# Minibinder design against Cas2

The site on the CRISPR-associated endoribonuclease Cas2 from Kosmotogaceae sets a mixed chemical problem. A strand edge offers backbone hydrogen bonds, the adjoining sheet carries aliphatic side chains, and lysines and arginines lie around them. A binder has to accommodate all of these on one small surface.

Target sequence: MRNYILIVYDVKEKRVNKILKICRQFLDWVQNSVHVGELTKAVFEKLKVKLTKVTNKEEDSIRISKIRTGKMLRLEILGIHKKQVLDNGII

Starting design: DELIIELEAEASSGGMSAADAAYEEAKKELEGEDAEGILQIVGALLSEFANAKRQILRIRRLSKGKYRIDIEAIDKNGNEYTAPAILEFLN

Structure prediction before any mutation:
């Protein structure tokens, strides 16, 4: 069984490059603020410690999911899109 | 392409979010060796819109081990968001 870590973050612009660099040390960068990769428990704990040191819990959001599978996993997120309703006026 | 899941869930006054409701319905309907992995990814993607009033989930099998996941979330103000993803399990 393989264990994959999926991280999706929404953080302040001044910290986003630091968080990106940390995540790229451990995970594959999928796009934007999404990373996924196979980590051992020890390496995952190390990643969490590094992220905690650079994030602001009142301003930043980091979501971490564990995915268990017997196969290699590849994930591509095609973006998060807000749909526009042309007749609603504002937005 | 084979549509294997199409469902719609709404937040309830009983405290279950639309994301939680969609997750539980997908859990009941997903089968096969990839079901656990798909469910974990779907859960993570649904959580991006945990405050949505309504969520629509579509999963299509593109080929063996390869899936397209489409989530449409509608917030309490009526704004619509989409989050398409491609998920592949490799041997």
């Amino acid at each position: 069984m393989r264990n994959y870590i999926l991280i999706v973050y929404d953080v302040k612009e001044k910290r986003v490059n630091k968080i990106l660099k940390i995540c790229r040390q451990f995970l594959d960068w999928v796009q934007n603020s999404v990373h996924v990769g196979e980590l051992t428990k020890a390496v995952f704990e190390k990643l969490k410690v590094k992220l905690t040191k650079v994030t602001n819990k009142e301003e930043d959001s980091i979501r971490i999911s564990k995915i268990r599978t017997g196969k290699m996993l590849r994930l591509e997120i095609l973006g998060i899109h807000k749909k526009q309703v042309l007749d609603n006026g504002i937005i | 392409d084979e549509l294997i899941i199409e469902l719609e869930a709404e937040a309830s006054s009983g405290g279950m979010s639309a994301a939680d409701a969609a997750y539980e319905e997908a859990k009941k309907e997903l089968e096969g060796e990839d079901a656990e992995g798909i469910l974990q990814i779907v859960g993570a993607l649904l959580s991006e819109f945990a405050n949505a009033k309504r969520q629509i989930l579509r999963i299509r099998r593109l080929s063996k081990g390869k899936y397209r996941i489409d989530i449409e979330a509608i917030d309490k103000n009526g704004n619509e968001y989409t989050a398409p993803a491609i998920l592949e399990f490799l041997n």

The 91-residue binder pairs its strand 4 with the target from Met72 to Lys83 and lays its helix 2 across the sheet. All structures and effects described here are computed predictions, with no experimental test behind them. Each trial is compared with the working design, the best so far, which is initially the starting design. Mutations are always in the binder.

Trial 1. Isoleucine 41 to serine is combined with alanine 83 to glycine. Ile41, in helix 2, rests on target Ile67 and Leu75, while Ala83, in strand 4, grazes target Gly79 and Ile80. The modelled interaction gets weaker, and the pair is dropped. The variant cannot be placed reliably, so its contacts are unknown. Both mutations remove nonpolar surface, and glycine may also loosen the strand.

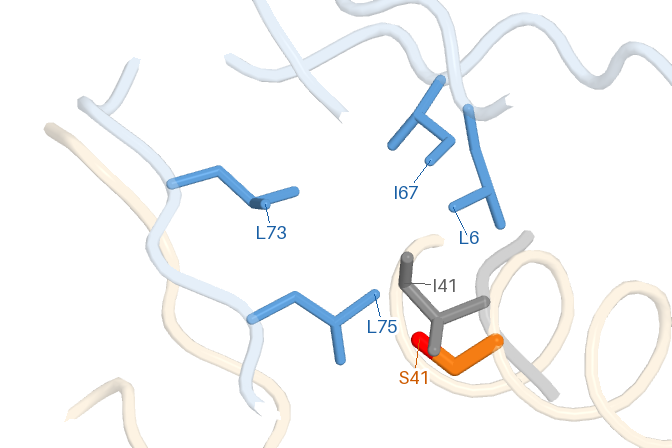
Isoleucine 41 (gray) to serine (orange), overlaid on the earlier design's pose, with target Leu6, Ile67, Leu73 and Leu75 in blue. In every panel, a dashed line is a polar contact in that particular model; the text goes by what most predictions agree on, which may be fewer bonds.

Trial 2. The mutations are glycine 37 to tyrosine in helix 2 and leucine 87 to glutamate in strand 4. Gly37 just reaches target Ile67, and Leu87 lies against target Leu73 and Leu75. Together they are predicted to be deleterious, and neither is kept. No dependable pose emerges. A carboxylate among leucines could be costly, as could a bulky ring where there was no side chain.

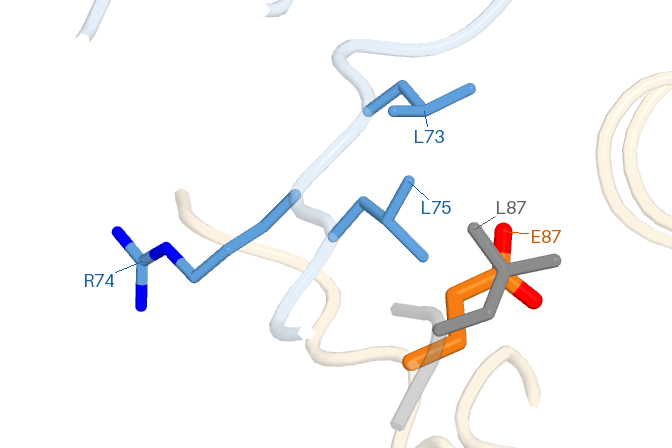
Leucine 87 to glutamate, overlaid on the earlier design's pose, with target Leu73, Arg74 and Leu75.

Trial 3. Glutamate 48 to alanine accompanies alanine 85 to methionine. Glu48, in helix 2, brushes target Val8 and Ile80, and Ala85, in strand 4, sits on target Ile77. The pair is predicted to be neutral, so the working design stands. The variant's placement is uncertain, leaving no contacts to explain the result.

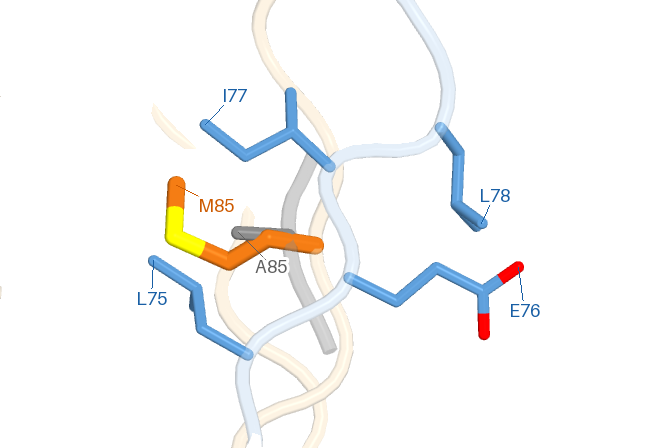
Alanine 85 to methionine, with target Leu75, Glu76, Ile77 and Leu78.

Trial 4. Glycine 37 to proline comes with alanine 83 to leucine. The old residues make only glancing contact, Gly37 with target Ile67 and Ala83 with target Gly79 and Ile80. This combination is predicted to boost binding and becomes the working design. Leu83 nestles against target Ile77 and Ile80, Pro37 lightly touches target Ile67 and Arg68, and binder Glu80 gains a salt bridge to target Lys83. Filling the space between the isoleucines is a plausible cause, although proline's share cannot be separated.

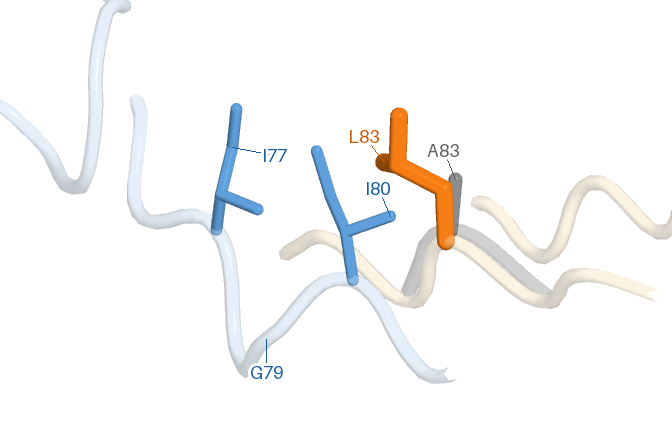
Alanine 83 to leucine, with target Ile77, Gly79 and Ile80.

Trial 5. This variant carries serine 47 to glutamine in helix 2 and tyrosine 81 to aspartate in strand 4. Ser47 skims target Arg63, and Tyr81 leans on target Lys82. The modelled interaction is essentially unchanged, and the pair is set aside. Gln47 now lies against Arg63 and Asp81 still meets Lys82, but binder Asn79 leaves Lys82, and binder Glu80 loses its packing and salt bridge with target Lys83. Gains and losses may cancel, or all may be small.

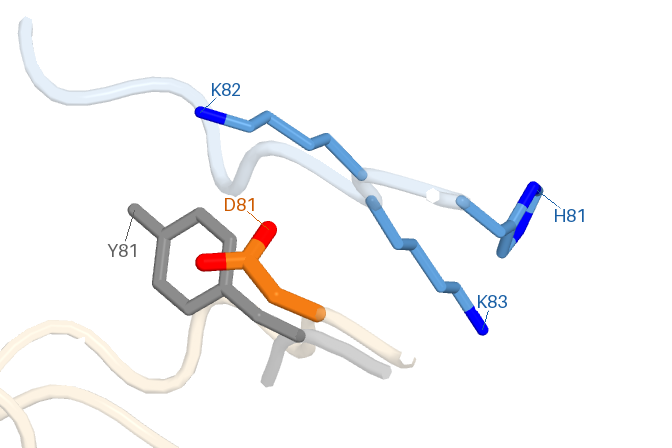
Tyrosine 81 to aspartate, with target His81, Lys82 and Lys83.

Trial 6. Alanine 50 to serine is paired with leucine 83 to phenylalanine. Ala50 is a loop residue without persistent target contact, whereas Leu83 sits against target Ile77 and Ile80. The predicted effect is neutral, and neither mutation is carried forward. Ser50 stays out of steady contact, and Phe83 covers the same isoleucines, suggesting that this spot accepts either an aliphatic or an aromatic side chain.

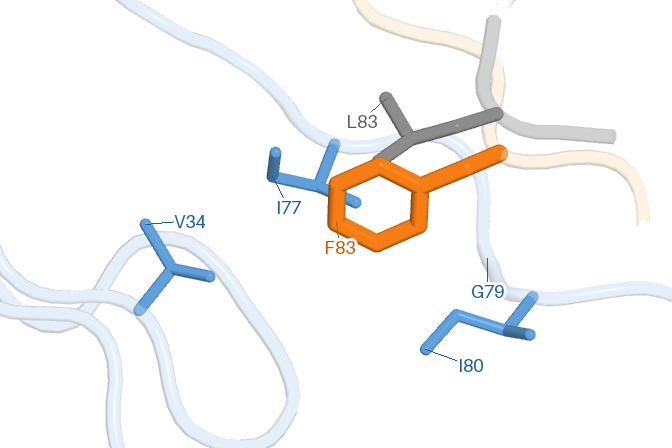
Leucine 83 to phenylalanine, with target Val34, Ile77, Gly79 and Ile80.

Trial 7. Strand 4 takes proline 84 to alanine and isoleucine 86 to valine. Both old side chains rest on target Leu78, while their backbones hydrogen-bond to target Leu78 and Glu76, respectively. Predicted binding holds level, so the working design stays. Those contacts persist, and Ala84, which has the amide hydrogen that proline lacks, adds a backbone bond to target Gly79. Any benefit may be offset, since binder Leu83 comes off target Ile77 and binder Glu80 loses its salt bridge.

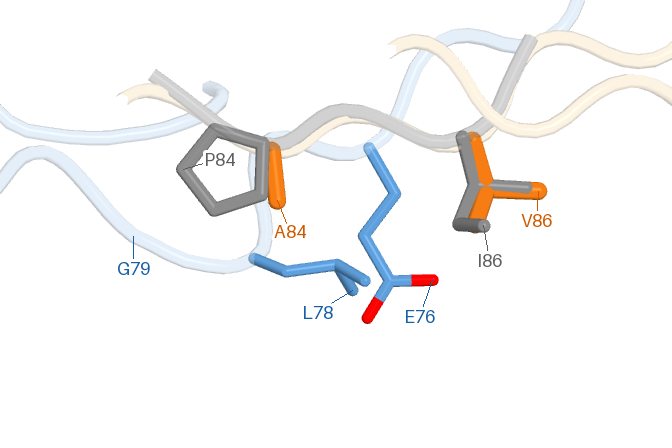
Proline 84 to alanine and isoleucine 86 to valine, with target Glu76, Leu78 and Gly79.

Trial 8. Tyrosine 81 to arginine, made alone, replaces the ring lying against target Lys82. It is predicted to be neutral and is not retained. Arg81 only grazes target His81 and Lys83, binder Asn79 slips off Lys82, and the salt bridge from binder Glu80 to Lys83 disappears. These contacts with the target's loop apparently contribute little.

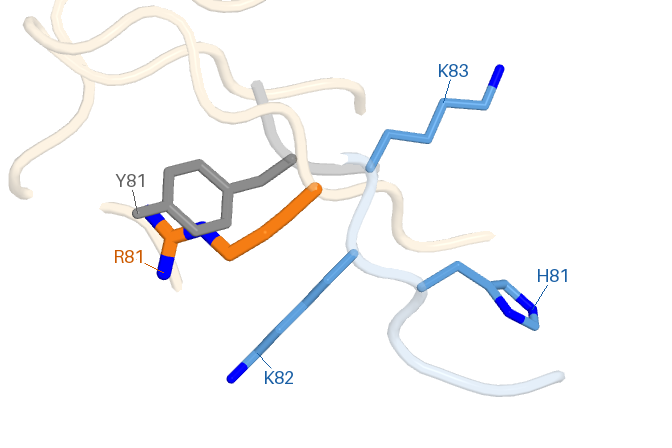
Tyrosine 81 to arginine, with target His81, Lys82 and Lys83.

Trial 9. Tyrosine 81 to arginine now joins proline 84 to aspartate. Tyr81 contacts target Lys82, and Pro84 meets target Leu78 through both ring and backbone. The modelled interaction is about as strong as before, and the working design is unchanged. The new residues keep those partners, and Asp84 adds a backbone bond to target Gly79. Binder Asn79 and Leu83 lose their packing against target Lys82 and Ile77, and binder Glu80 loses its salt bridge. Position 84 probably tolerates varied side chains because strand pairing runs through the backbone.

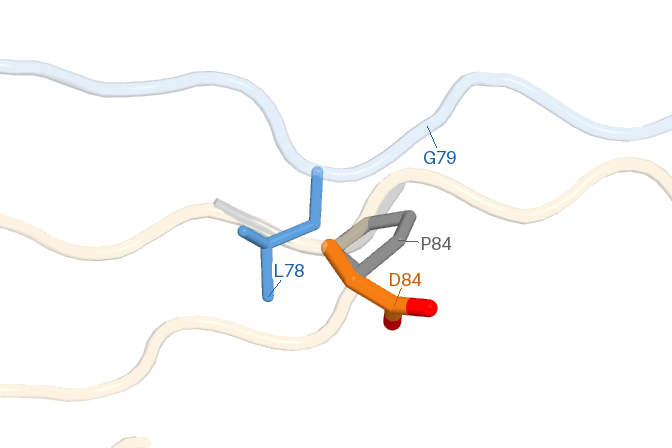
Proline 84 to aspartate, with target Leu78 and Gly79.

Trial 10. The single mutation is glutamate 48 to leucine in helix 2. In the working design, Glu48 lies against target Ile80. The modelled interaction gets much stronger, and Leu48 is carried forward. It settles onto target Val8 and Val34, while binder Ile41 gains contact with target Leu6. Leucine likely covers this nonpolar patch without the cost of stripping water from a carboxylate. Alanine here gives no gain in trial 3, hinting that bulk matters as well as charge removal, though that variant differs at other positions too.

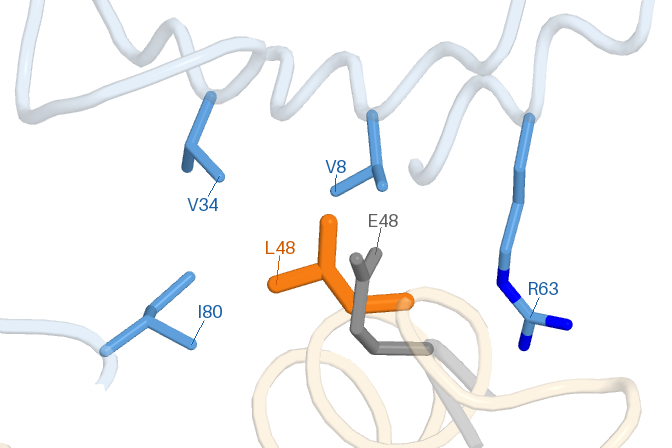
Glutamate 48 to leucine, with target Val8, Val34, Arg63 and Ile80.

Trial 11. Asparagine 79 to aspartate and threonine 82 to serine both fall in strand 4. Asn79 touches target Lys82, while Thr82 rests on target Lys83 and pairs with the backbone of target His81. The mutations are predicted to be neutral and are left behind. Asp79 adds a salt bridge to Lys82, and Ser82 keeps the backbone bond but loses the Lys83 contact. An ion pair at the rim may earn little because water competes for both charges.

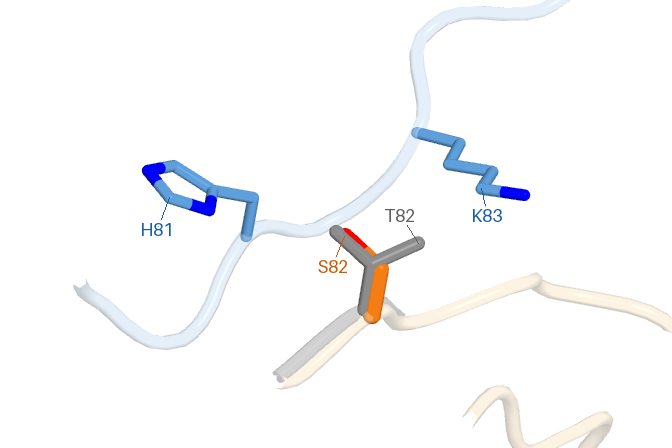
Threonine 82 to serine, with target His81 and Lys83.

Trial 12. Glutamate 72 to glutamine removes a charge from strand 3, where Glu72 is in marginal contact with target Lys83. Predicted binding hardly moves, and glutamate stays. Gln72 has no lasting target contact, while binder Pro37 sits more closely on target Ile67. The charge seems too peripheral to matter.

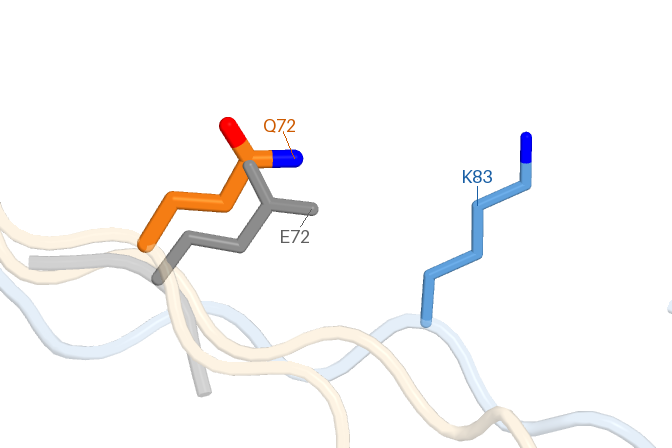
Glutamate 72 to glutamine, with target Lys83.

Trial 13. Isoleucine 41 to glutamine is combined with glutamate 88 to arginine. Ile41 sits among target Leu6, Ile67, Leu73 and Leu75, and Glu88, in strand 4, pairs with the backbone of target Arg74. The pair is predicted to diminish binding sharply and is discarded. Arg88 keeps the backbone bond, but Gln41 trades its nonpolar contacts for a hydrogen bond to the backbone of target Arg68. Helix 2 appears to shift: binder Glu33 and Asp34 lose their salt bridges to target Lys71, binder Ala44 leaves Leu6 and hydrogen-bonds to target Ser65, and binder Pro37 and Leu45 meet Leu73 and Leu75. A polar amide in the hydrophobic cluster is a likely cause, although a positive charge near Arg74 may contribute.

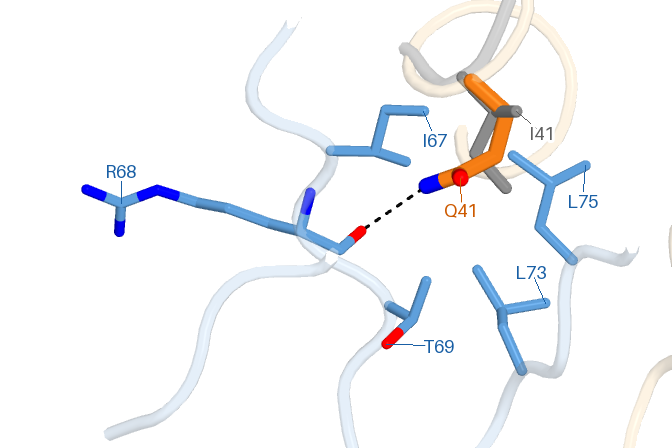
Isoleucine 41 to glutamine, with the old binder overlaid on the new pose and target Ile67, Arg68, Thr69, Leu73 and Leu75 drawn.

Trial 14. Glutamate 72 to aspartate shortens the strand 3 side chain that just reaches target Lys83. The prediction is neutral, leaving the working design as it is. Asp72 makes no consistent target contact, which suggests that length matters as little as charge here.

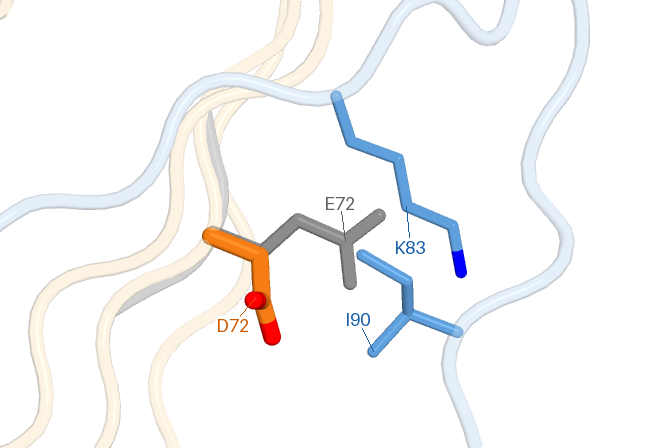
Glutamate 72 to aspartate, with target Lys83 and Ile90.

Trial 15. Glutamate 88 to aspartate shortens a residue whose backbone bonds to target Arg74. The modelled interaction gets neither appreciably stronger nor weaker, so Glu88 remains. Asp88 preserves the bond, and binder Leu90 gains contact with Arg74. Either acid presumably serves because the pairing does not depend on side-chain reach.

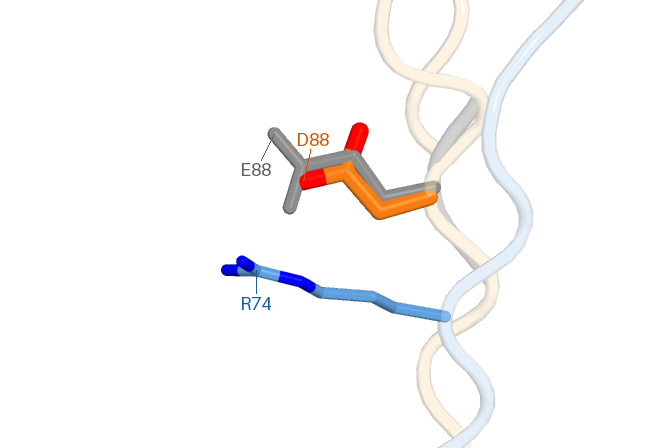
Glutamate 88 to aspartate, with target Arg74.

Trial 16. Strand 4 receives threonine 82 to tyrosine and leucine 87 to isoleucine. Thr82 bonds to the backbone of target His81 and touches target Lys83, while Leu87 rests on target Leu73 and Leu75. The pair is predicted to be beneficial and enters the working design. Tyr82 keeps the backbone bond and lies against His81 instead of Lys83, whereas Ile87 only brushes target Leu73, Arg74 and Leu75. Contact between the rings may help, as may isoleucine's preference for strands, but neither mutation is tested alone.

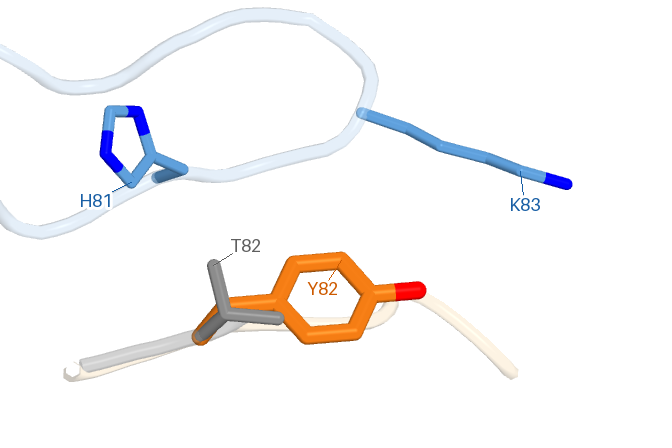
Threonine 82 to tyrosine, with target His81 and Lys83.

The best design overall comes from trial 16 and differs from the start by Pro37, Leu48, Tyr82, Leu83 and Ile87. Its modelled interaction is far stronger than the starting design's, and its interface is predicted with confidence.

Final design: DELIIELEAEASSGGMSAADAAYEEAKKELEGEDAEPILQIVGALLSLFANAKRQILRIRRLSKGKYRIDIEAIDKNGNEYYLPAIIEFLN

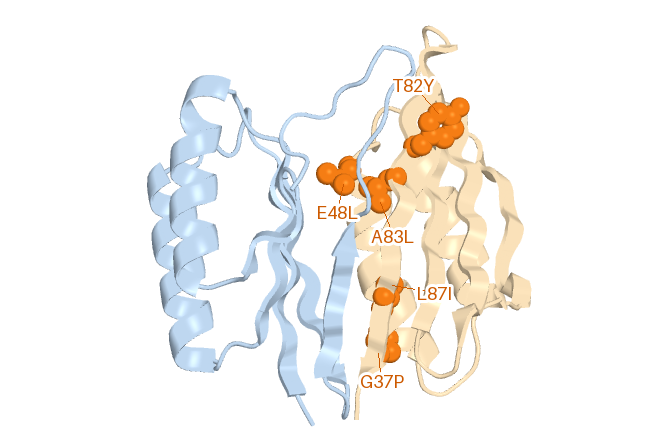
The final complex, with the target pale blue, the binder pale orange and side chains that differ from the start as orange spheres.

Against this target, the predictions favor a binder that pairs a strand with the target's edge and covers the neighboring sheet with nonpolar side chains. The clearest preference is for leucine at binder position 48, facing target Val8. Paired mutations also support isoleucine at 41, among target Leu6, Ile67, Leu73 and Leu75, and leucine or phenylalanine at 83, against target Ile77 and Ile80. Binder Pro37, Tyr82 and Ile87 belong to favored combinations, with their individual shares unknown.

The backbone pairing along strand 4 tolerates alanine or aspartate at 84, valine at 86 and aspartate at 88. Adjusting charge at binder positions 72, 79 and 81 brings no predicted gain. The combinations to avoid are those that put a polar or charged side chain against the target's aliphatic cluster: serine at 41 with glycine at 83, glutamine at 41 with arginine at 88, and glutamate at 87 with tyrosine at 37.